The target is an HPt domain-containing protein from unclassified Desulfobacteraceae, and the sequence shown may be a single domain of it. The site is a mostly helical surface that mixes hydrophobic side chains with polar and charged ones.

Target sequence: MDHILDKQALMDMIDHNADLLKELIRLYLANLPKLMAQIKEGVLKKDGSMIEQPAHALKGMSYNISAQKIASAALTLEKTGRSNDLTQIQENYAVLEKEAQDLENVLNALLQSAG

Starting nanobody (VHH) binder: QVQLVESGGGLVQAGDSLRLSCAASGRPISNVDMGWFRQALGKEREFVAVIAGVDDDTYYTDSVKGRFTISRDNAKNTVYLQMNSLKPEDTAVYYCARGFFIYIGGTVRESLIQYWGQGTQVTVSS

In silico complex, binder last:
Amino acid sequence: MDHILDKQALMDMIDHNADLLKELIRLYLANLPKLMAQIKEGVLKKDGSMIEQPAHALKGMSYNISAQKIASAALTLEKTGRSNDLTQIQENYAVLEKEAQDLENVLNALLQSAG
Amino acid sequence: QVQLVESGGGLVQAGDSLRLSCAASGRPISNVDMGWFRQALGKEREFVAVIAGVDDDTYYTDSVKGRFTISRDNAKNTVYLQMNSLKPEDTAVYYCARGFFIYIGGTVRESLIQYWGQGTQVTVSS
Repeated sequence: MDHILDKQALMDMIDHNADLLKELIRLYLANLPKLMAQIKEGVLKKDGSMIEQPAHALKGMSYNISAQKIASAALTLEKTGRSNDLTQIQENYAVLEKEAQDLENVLNALLQSAG
Repeated sequence: QVQLVESGGGLVQAGDSLRLSCAASGRPISNVDMGWFRQALGKEREFVAVIAGVDDDTYYTDSVKGRFTISRDNAKNTVYLQMNSLKPEDTAVYYCARGFFIYIGGTVRESLIQYWGQGTQVTVSS
């Protein structure tokens, strides 16, 4: 579970501020599906430039909440999009999609317990 | 407790350069977003620059691109803003900030900023 989201690191970064925690989670959950849809469209159109920008945003947003696994998966997509070498794009996207689904479940649970 | 103290402001002429410093204490600045905002008289505070914690990538508001450079020295726990080719419209109080600089649709939310410095005045005369 900590490999999806390092909750201790996140709480330390925000000085255990519950209101900031909720705001970060809500913002993340509001934007995650938008970024994933943009990446998916780039994958479907085989357009690396359409993949790179939303993958970069997802990487940064994920790093900010200490979600290292999805941040690494987003970095892979960012690099793939930058090079426009899409030979492994289906495998790379599948990893990202799985990590996004796992993180979304963890964040919803964390938001519920934060009230 | 994090404290941010800006220095290096002053009165200069258009075309001059200034270097602002932000000395942080309490917690390291490595691997966190650090940035600068500014507030001109009678206006709302606006985003200027950020150096991202994830990869030290930098972002700037359009009006300062190519003229301003943000950097940091983790050993000195200090963030810098090098301001070149200053214009009268750069006149403002400059604030150092630590927090979460999230860029979606070209916006940065101040509600995600955890710590602010008290500001340093930069005045650029024509």

All structures and binding outcomes here are computational estimates, and none has been measured. Residues are numbered sequentially along each chain, without an antibody numbering scheme.

At the start, the binder's CDR3 loop lays Phe100, Ile102 and Leu112 across a hydrophobic patch formed by target Met13, Ile14, Leu20, Leu24 and Leu27. CDR1 reaches target Asp12 and Asn64, while CDR2 meets target His56, Lys59 and Tyr63. Each round mutates the parent sequence, meaning the best binder so far.

## Round 1

Q: What does Tyr59Asn in CDR2 do?

A: The design ranks about the same, so the parent sequence stays. The shorter asparagine loses the tyrosine's hydrogen bond to target His56, and binder Ile104 slips off target Asn31. Neither contact appears essential.

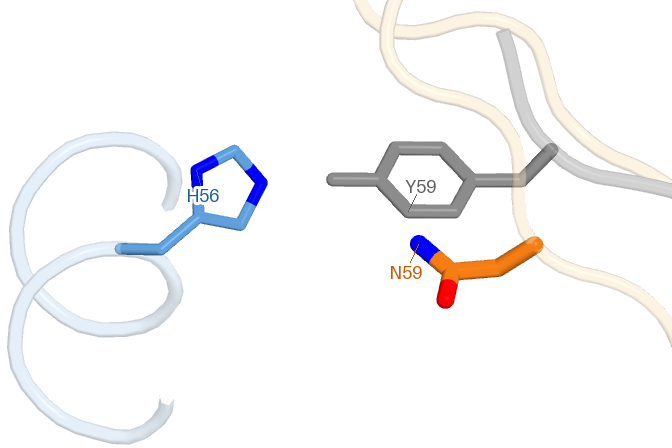
Tyr59Asn beside target His56, with the old side chain in gray, the new one in orange and the target in blue. In every panel, a dashed line is a polar contact in that particular model; the text follows the consensus of the predictions, so the two can differ.

## Round 2

Q: How do Gly53Gln and Val54Ala in CDR2 fare alongside Phe100Leu and Ser111Gly in CDR3?

A: Predicted binding is essentially unchanged, and none is kept. Leu100 still touches target Leu24 and Asn64 but lacks the ring's reach to Met13, Ile14 and Leu20. Gly111 gives up a hydrogen bond to target Glu23. Meanwhile Gln53 gains one to target Asn64, Ala54 stays against target Tyr63, and binder Ile102 picks up target Met61. Gains may be offsetting losses.

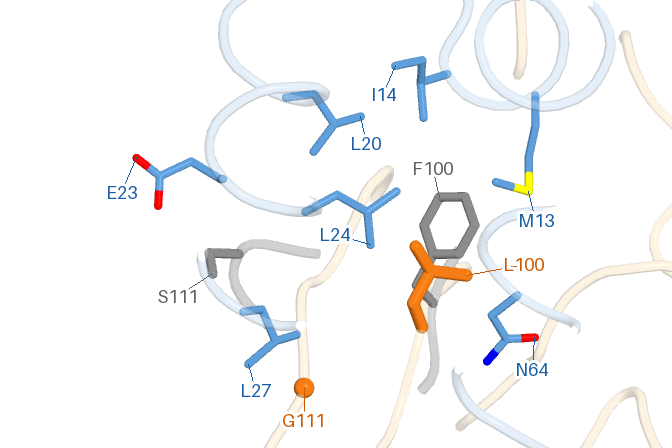
Phe100Leu and Ser111Gly among target Met13, Ile14, Glu23, Leu24 and Asn64.

## Round 3

Q: What follows from Glu110Ser in CDR3?

A: The design ranks far better and becomes the parent sequence. The glutamate has no stable target contact, and serine only grazes target Leu27 and Asn31. The larger changes lie elsewhere: binder Val54 gains target Gly60, Ile102 gains target Met61, and Ile104 moves from target Asn31 to Leu35. Binder Phe100 loses target Leu20, and Ser111 loses its hydrogen bond to target Glu23. Removing a long, charged side chain plausibly lets the loop settle better against this hydrophobic surface.

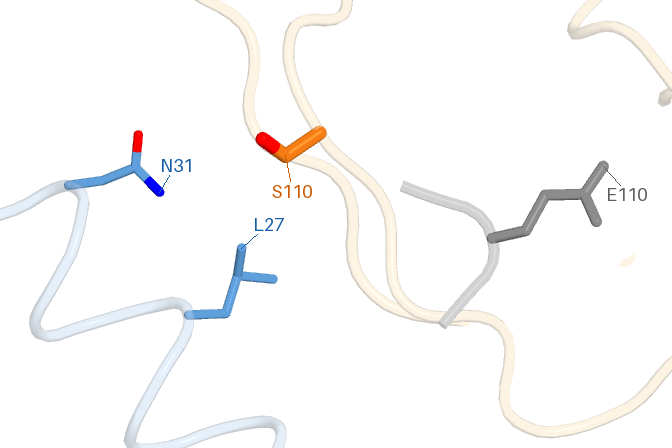
Glu110Ser near target Leu27 and Asn31, with the old binder laid onto the new pose.

## Round 4

Q: What happens when CDR3 takes Phe100Val, Ile104Leu, Leu112Ile and Tyr115Asn?

A: Predicted binding is far weaker, and the set is dropped. No reliable bound structure emerges, so the new contacts are unknown. In the parent sequence, Phe100 and Leu112 both press on target Leu24, Ile104 meets target Leu35, and Tyr115 hydrogen-bonds to target Asp15. Shrinking or reshaping them all probably spoils the fit, even though most of the replacements are hydrophobic.

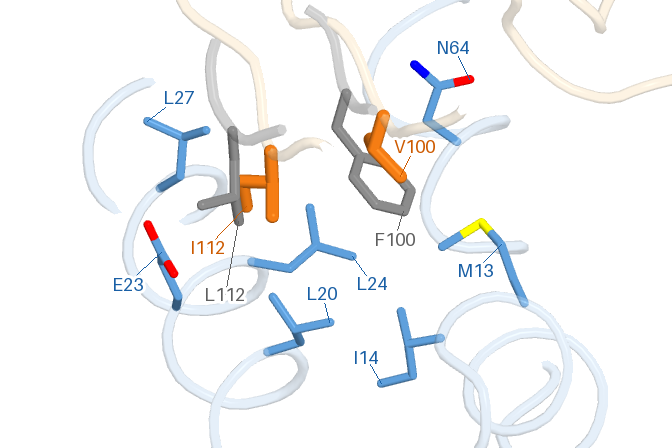
Leu112Ile and Phe100Val with target Met13, Ile14, Leu20, Glu23 and Leu24.

## Round 5

Q: How does the binder respond to Asn31Ile, Val54Tyr, Ile102Phe and Tyr115Asp, spread over all three CDRs?

A: It ranks worse, and the parent sequence stands. Asp115 replaces a hydrogen bond to target Asp15 with a nearby like charge, a probable penalty even though binder Arg98 gains a salt bridge there. Ile31 loses target Tyr63, and binder Asp33 loses its hydrogen bond to target Asn64. Tyr54 trades target Lys59 and Gly60 for a hydrogen bond to Gln68, while Phe102 trades target Asn31 for Leu24. The individual effects cannot be separated.

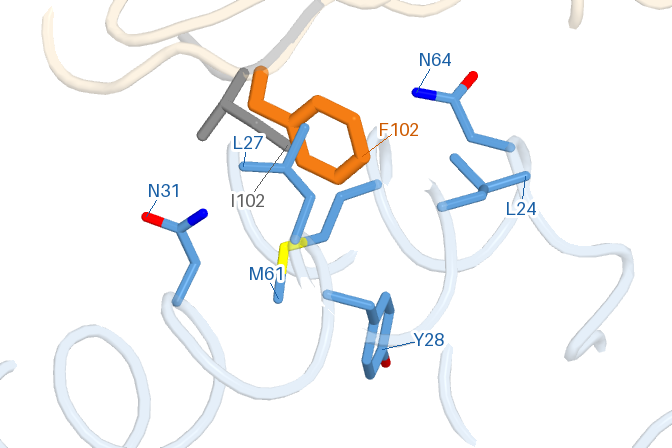
Ile102Phe among target Leu24, Leu27, Tyr28, Asn31 and Met61.

## Round 6

Q: What do Phe100His, Ile102Tyr, Ile104Leu and Gln114Asn do to CDR3?

A: The variant ranks far worse and is discarded. It cannot be placed on the target with confidence, leaving only the old contacts as clues. Histidine and tyrosine bring polar groups to positions that cover target Met13, Leu24, Leu27 and Met61. Asn114 may also be too short to keep glutamine's hydrogen bond to the target Met13 backbone.

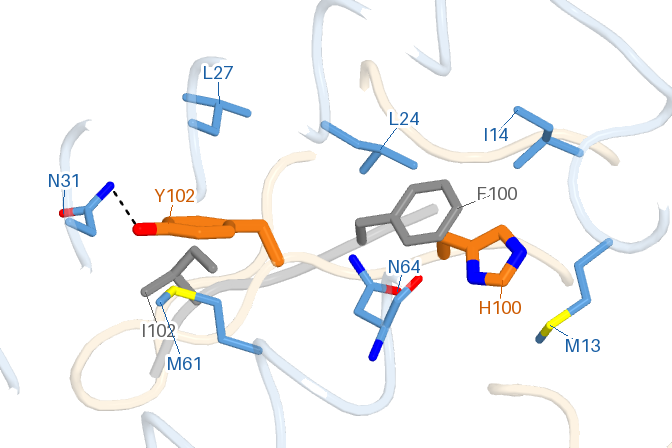
Phe100His and Ile102Tyr with target Met13, Ile14, Leu24, Leu27 and Met61.

## Round 7

Q: What comes of Gly53Asp in CDR2 with Phe100Leu, Phe101Gly and Ile104Leu in CDR3?

A: Much weaker predicted binding leaves the parent sequence in place. The binder shifts, and Leu104 leaves target Leu35 for Leu27, Asn31 and Met61, while binder Ile102 loses target Leu27. Leu100 keeps only target Met13 and Leu24, Asp53 makes little contact, and hydrogen bonds to target His56 and Asn64 disappear. Since Phe100Leu is tolerated in round 2, its context probably matters, and the flexible Gly101 may loosen the loop.

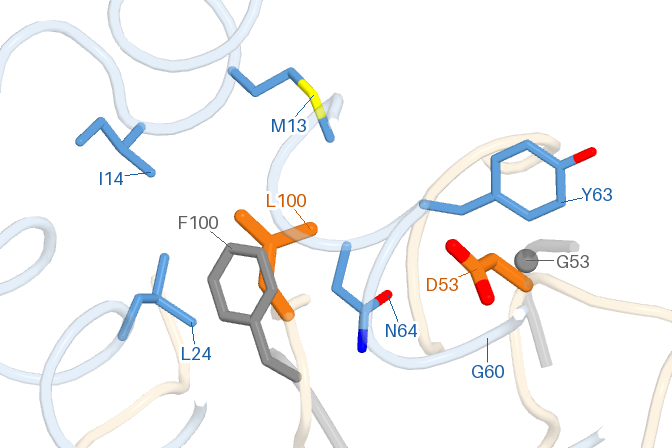
Phe100Leu and Gly53Asp near target Met13, Leu24, Gly60, Tyr63 and Asn64.

## Round 8

Q: Where do Arg27Tyr, Tyr59Phe, Phe101Val and Ile102Trp leave the design?

A: It ranks worse and is set aside. In CDR1, Tyr27 forfeits arginine's salt bridge to target Asp15 and its hydrogen bond to the Asp12 backbone, a plausible cost at this acidic spot. Phe59 lacks the hydroxyl that bonds to target His56, though round 1 suggests this matters little. Val101 remains peripheral, bulky Trp102 exchanges target Asn31 for Leu24, and binder Val54 loses target Lys59 and Gly60.

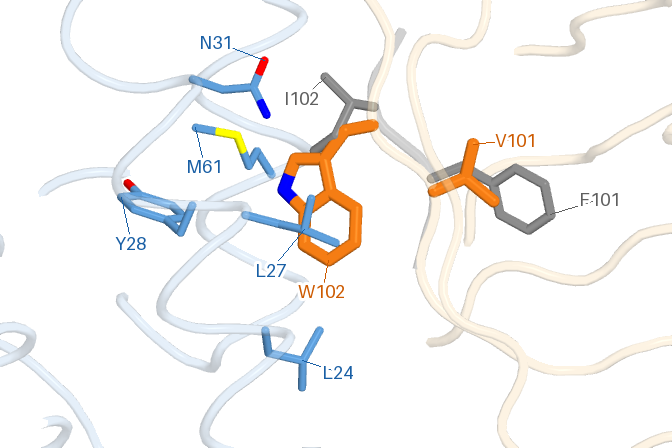
Ile102Trp and Phe101Val with target Leu24, Leu27, Tyr28, Asn31 and Met61.

## Round 9

Q: What is the effect of Phe101Trp in CDR3?

A: The ranking hardly moves, and Phe101 stays. Either ring only brushes target Asn64, so the extra bulk finds little to cover. Elsewhere, binder Arg27 gains a hydrogen bond to the target Met13 backbone, while binder Arg109 approaches the like-charged target Lys34.

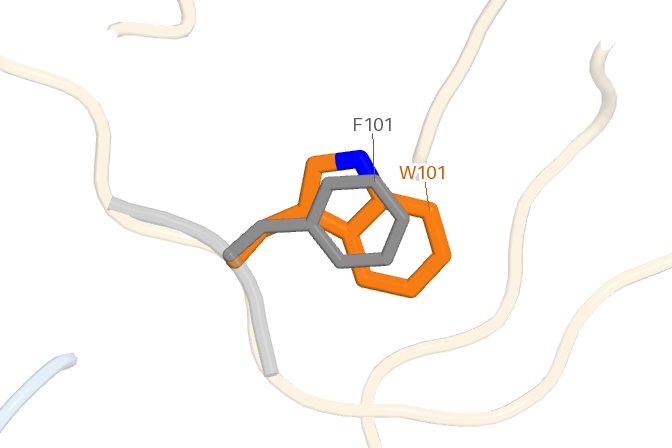
Phe101Trp, with no target residue close enough to draw.

## Round 10

Q: How does Tyr103Val in CDR3 compare?

A: Predicted binding is stronger, and Val103 joins the parent sequence. Both side chains merely skim target Ala57, so the contacts do not explain the gain. A beta-branched valine might favor the loop's bound shape.

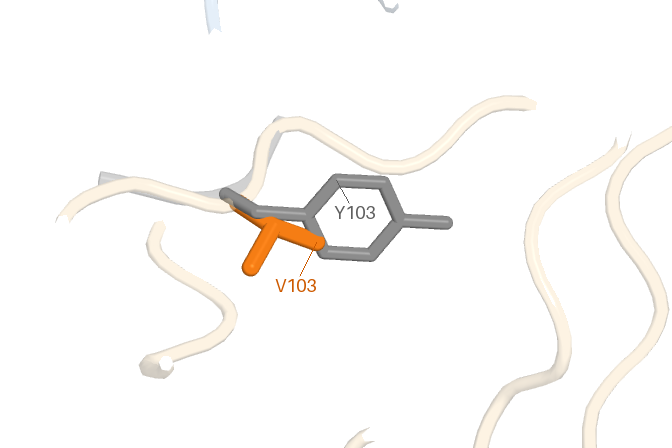
Tyr103Val, with no target residue near enough to show.

## Round 11

Q: What results from Asn31Gly and Asp33Asn in CDR1 plus Phe100Tyr and Ile104Lys in CDR3?

A: This combination ranks far worse and is not kept. No dependable complex is predicted. Tyr100 adds a hydroxyl where phenylalanine meets target Met13, Ile14 and Leu24, and Lys104 puts a charge where isoleucine meets target Leu35. Either could be costly to bury. Asn33 may also alter the hydrogen bond to target Asn64, while Gly31 removes a side chain that only grazes target Tyr63.

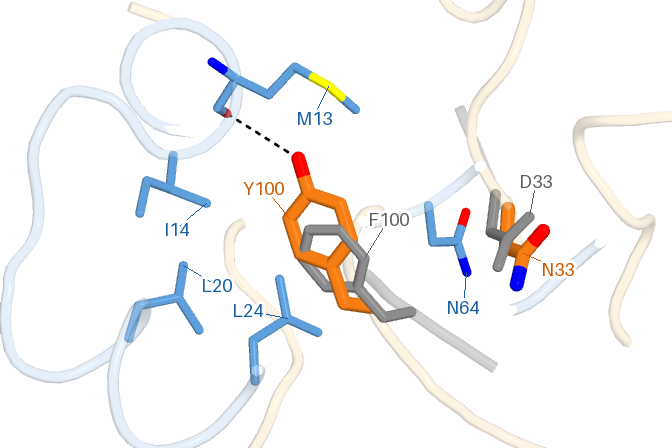
Phe100Tyr and Asp33Asn with target Met13, Ile14, Leu20, Leu24 and Asn64.

## Round 12

Q: How do Asn31Phe in CDR1 and Phe100Ser, Val103Ile and Tyr115Arg in CDR3 perform together?

A: They make predicted binding far weaker, so the parent sequence holds. Phe31 rests on target Tyr63, Arg115 turns the hydrogen bond to target Asp15 into a salt bridge, and Ile103 still skims target Ala57. Small, polar Ser100, however, loses target Met13 and Ile14 and scarcely reaches Leu24 and Asn64. That lost packing is the likeliest cause, although it is not tested alone.

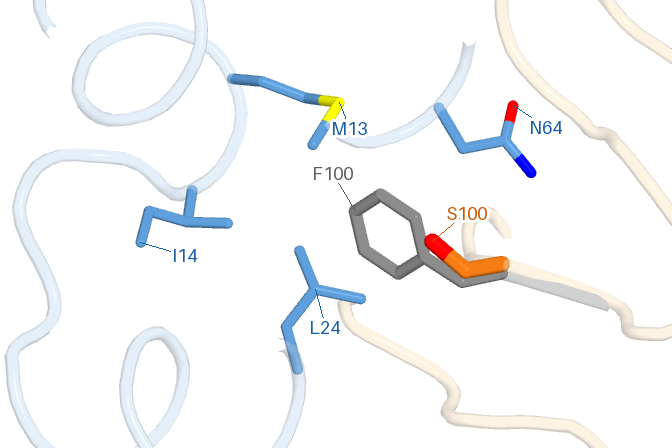
Phe100Ser facing target Met13, Ile14, Leu24 and Asn64.

## Round 13

Q: What does Gly106Asn in CDR3 do?

A: The variant ranks level with the parent sequence and is not adopted. Neither residue makes lasting contact with the target, so the added amide apparently finds no partner there.

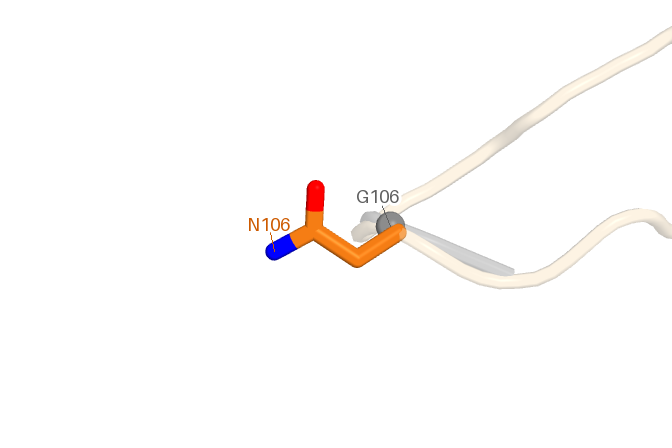
Gly106Asn, with no target residue within drawing range.

## Round 14

Q: What happens with Val54Ser in CDR2?

A: Predicted binding stays about the same, and valine is retained. Serine keeps the contact with target Tyr63 but releases Lys59 and Gly60, suggesting that valine's extra packing is worth little.

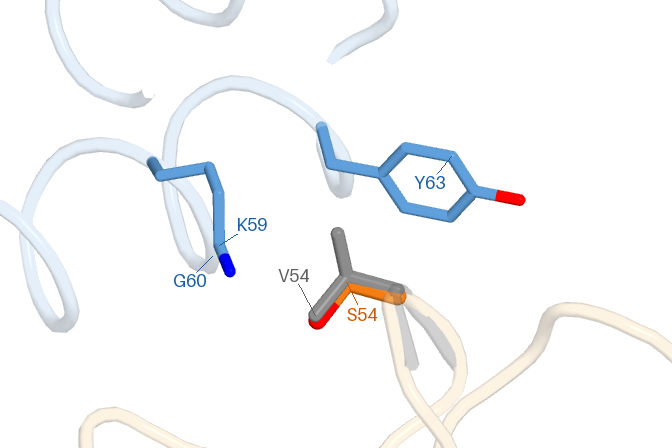
Val54Ser beside target Lys59, Gly60 and Tyr63.

## Round 15

Q: How do Val54Glu and Asp57Tyr in CDR2 fare with Ser110Ile and Leu112Phe in CDR3?

A: The design ranks far worse and is dropped. Glu54 lies against target Lys59 and Tyr63 but loses Gly60, and Ile110 loses serine's light touch on target Leu27. Yet Tyr57 now leans on target His56, and Phe112 adds target Leu27 to leucine's contacts. These changes do not explain so large a fall. Extra bulk at binder positions 110 and 112 may strain the loop.

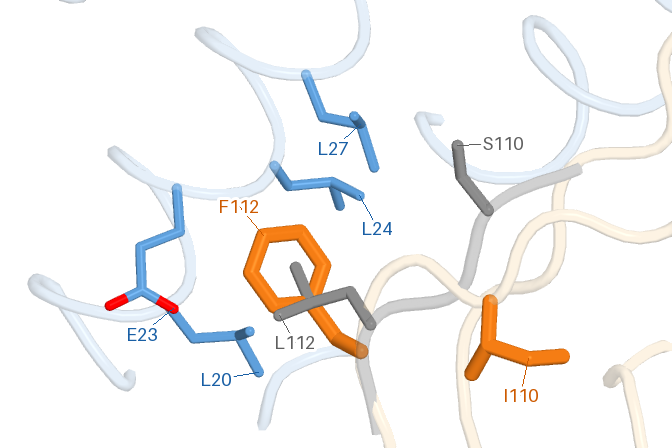
Leu112Phe and Ser110Ile near target Leu20, Glu23, Leu24 and Leu27.

## Round 16

Q: What follows from Asn31Asp in the binder's CDR1?

A: There is no real change in rank, and the mutation is left out. Aspartate sits more fully against target Tyr63 than asparagine does, and binder Gln114 gains a hydrogen bond to target Asp15. Added contacts need not mean stronger predicted binding.

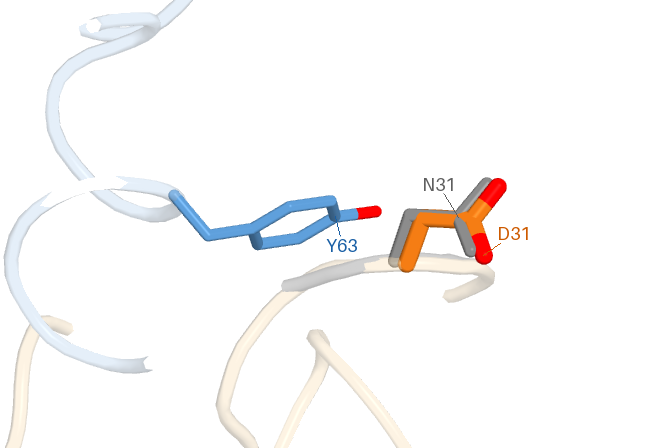
Asn31Asp next to target Tyr63.

## Round 17

Q: What comes of Met34Ile in CDR1, Val54Ser and Tyr59Thr in CDR2, and Arg109Ser in CDR3?

A: The design ranks better, and all four mutations are kept. Thr59 gives up the hydrogen bond to target His56, but binder Asp57 now bonds to that histidine and rests against it. Ser54 keeps only target Tyr63, as in round 14, where it is neutral alone. Binder positions 34 and 109 have no persistent target contact before or after. The handover at His56 may help, as may indirect effects on loop shape or charge, but no single mutation can be credited.

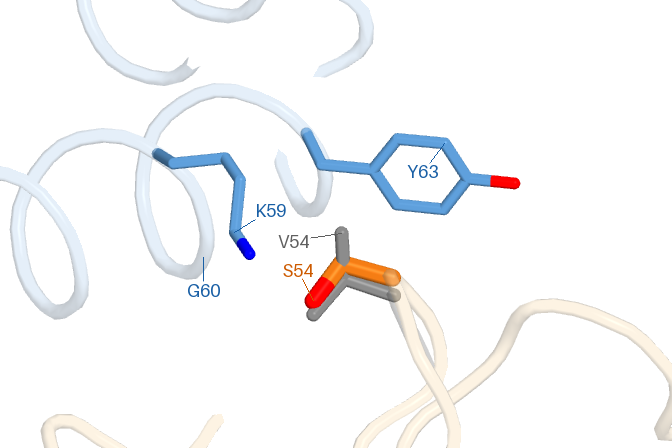
Val54Ser with target Lys59, Gly60 and Tyr63.

## The resulting design

The overall best design comes from round 17 and carries Met34Ile, Val54Ser, Tyr59Thr, Tyr103Val, Arg109Ser and Glu110Ser. It ranks far better than the start, and its interface is predicted with confidence.

Final sequence: QVQLVESGGGLVQAGDSLRLSCAASGRPISNVDIGWFRQALGKEREFVAVIAGSDDDTTYTDSVKGRFTISRDNAKNTVYLQMNSLKPEDTAVYYCARGFFIVIGGTVSSSLIQYWGQGTQVTVSS

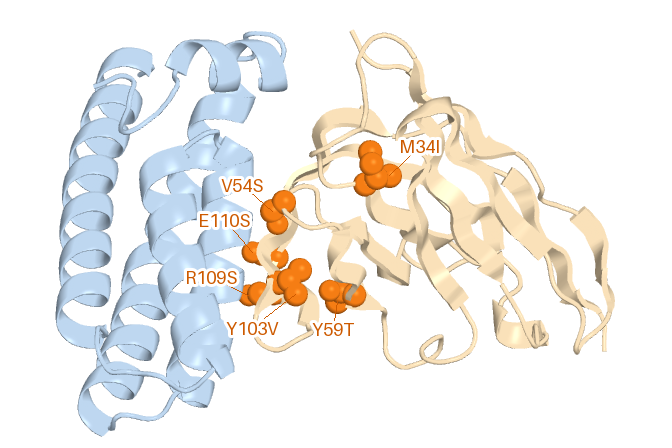
The whole final complex, with the target in pale blue, the binder in pale orange and side chains that differ from the start as orange spheres.

The predictions favor a hydrophobic CDR3 face: Phe100 on target Met13, Ile14, Leu24 and Asn64; Ile102 on target Leu27, Asn31 and Met61; Ile104 on target Leu35; and Leu112 on target Leu20, Glu23 and Leu24. Beside this face they favor a small, uncharged serine at 110 and valine at 103, each supported by a single mutation.

Around that core, the favored design supplies polar partners. Binder Arg27 and Tyr115 engage target Asp15, Gln114 bonds to the target Met13 backbone, and binder aspartates 33, 55 and 57 meet target Asn64, Lys59 and His56, respectively.

The predictions disfavor small or polar residues at binder position 100, aromatics at 102, replacement of Ile104 or Arg27, added bulk at 110 and 112, and a negative charge facing target Asp15. These cautions all come from combined mutations, so each remains an inference.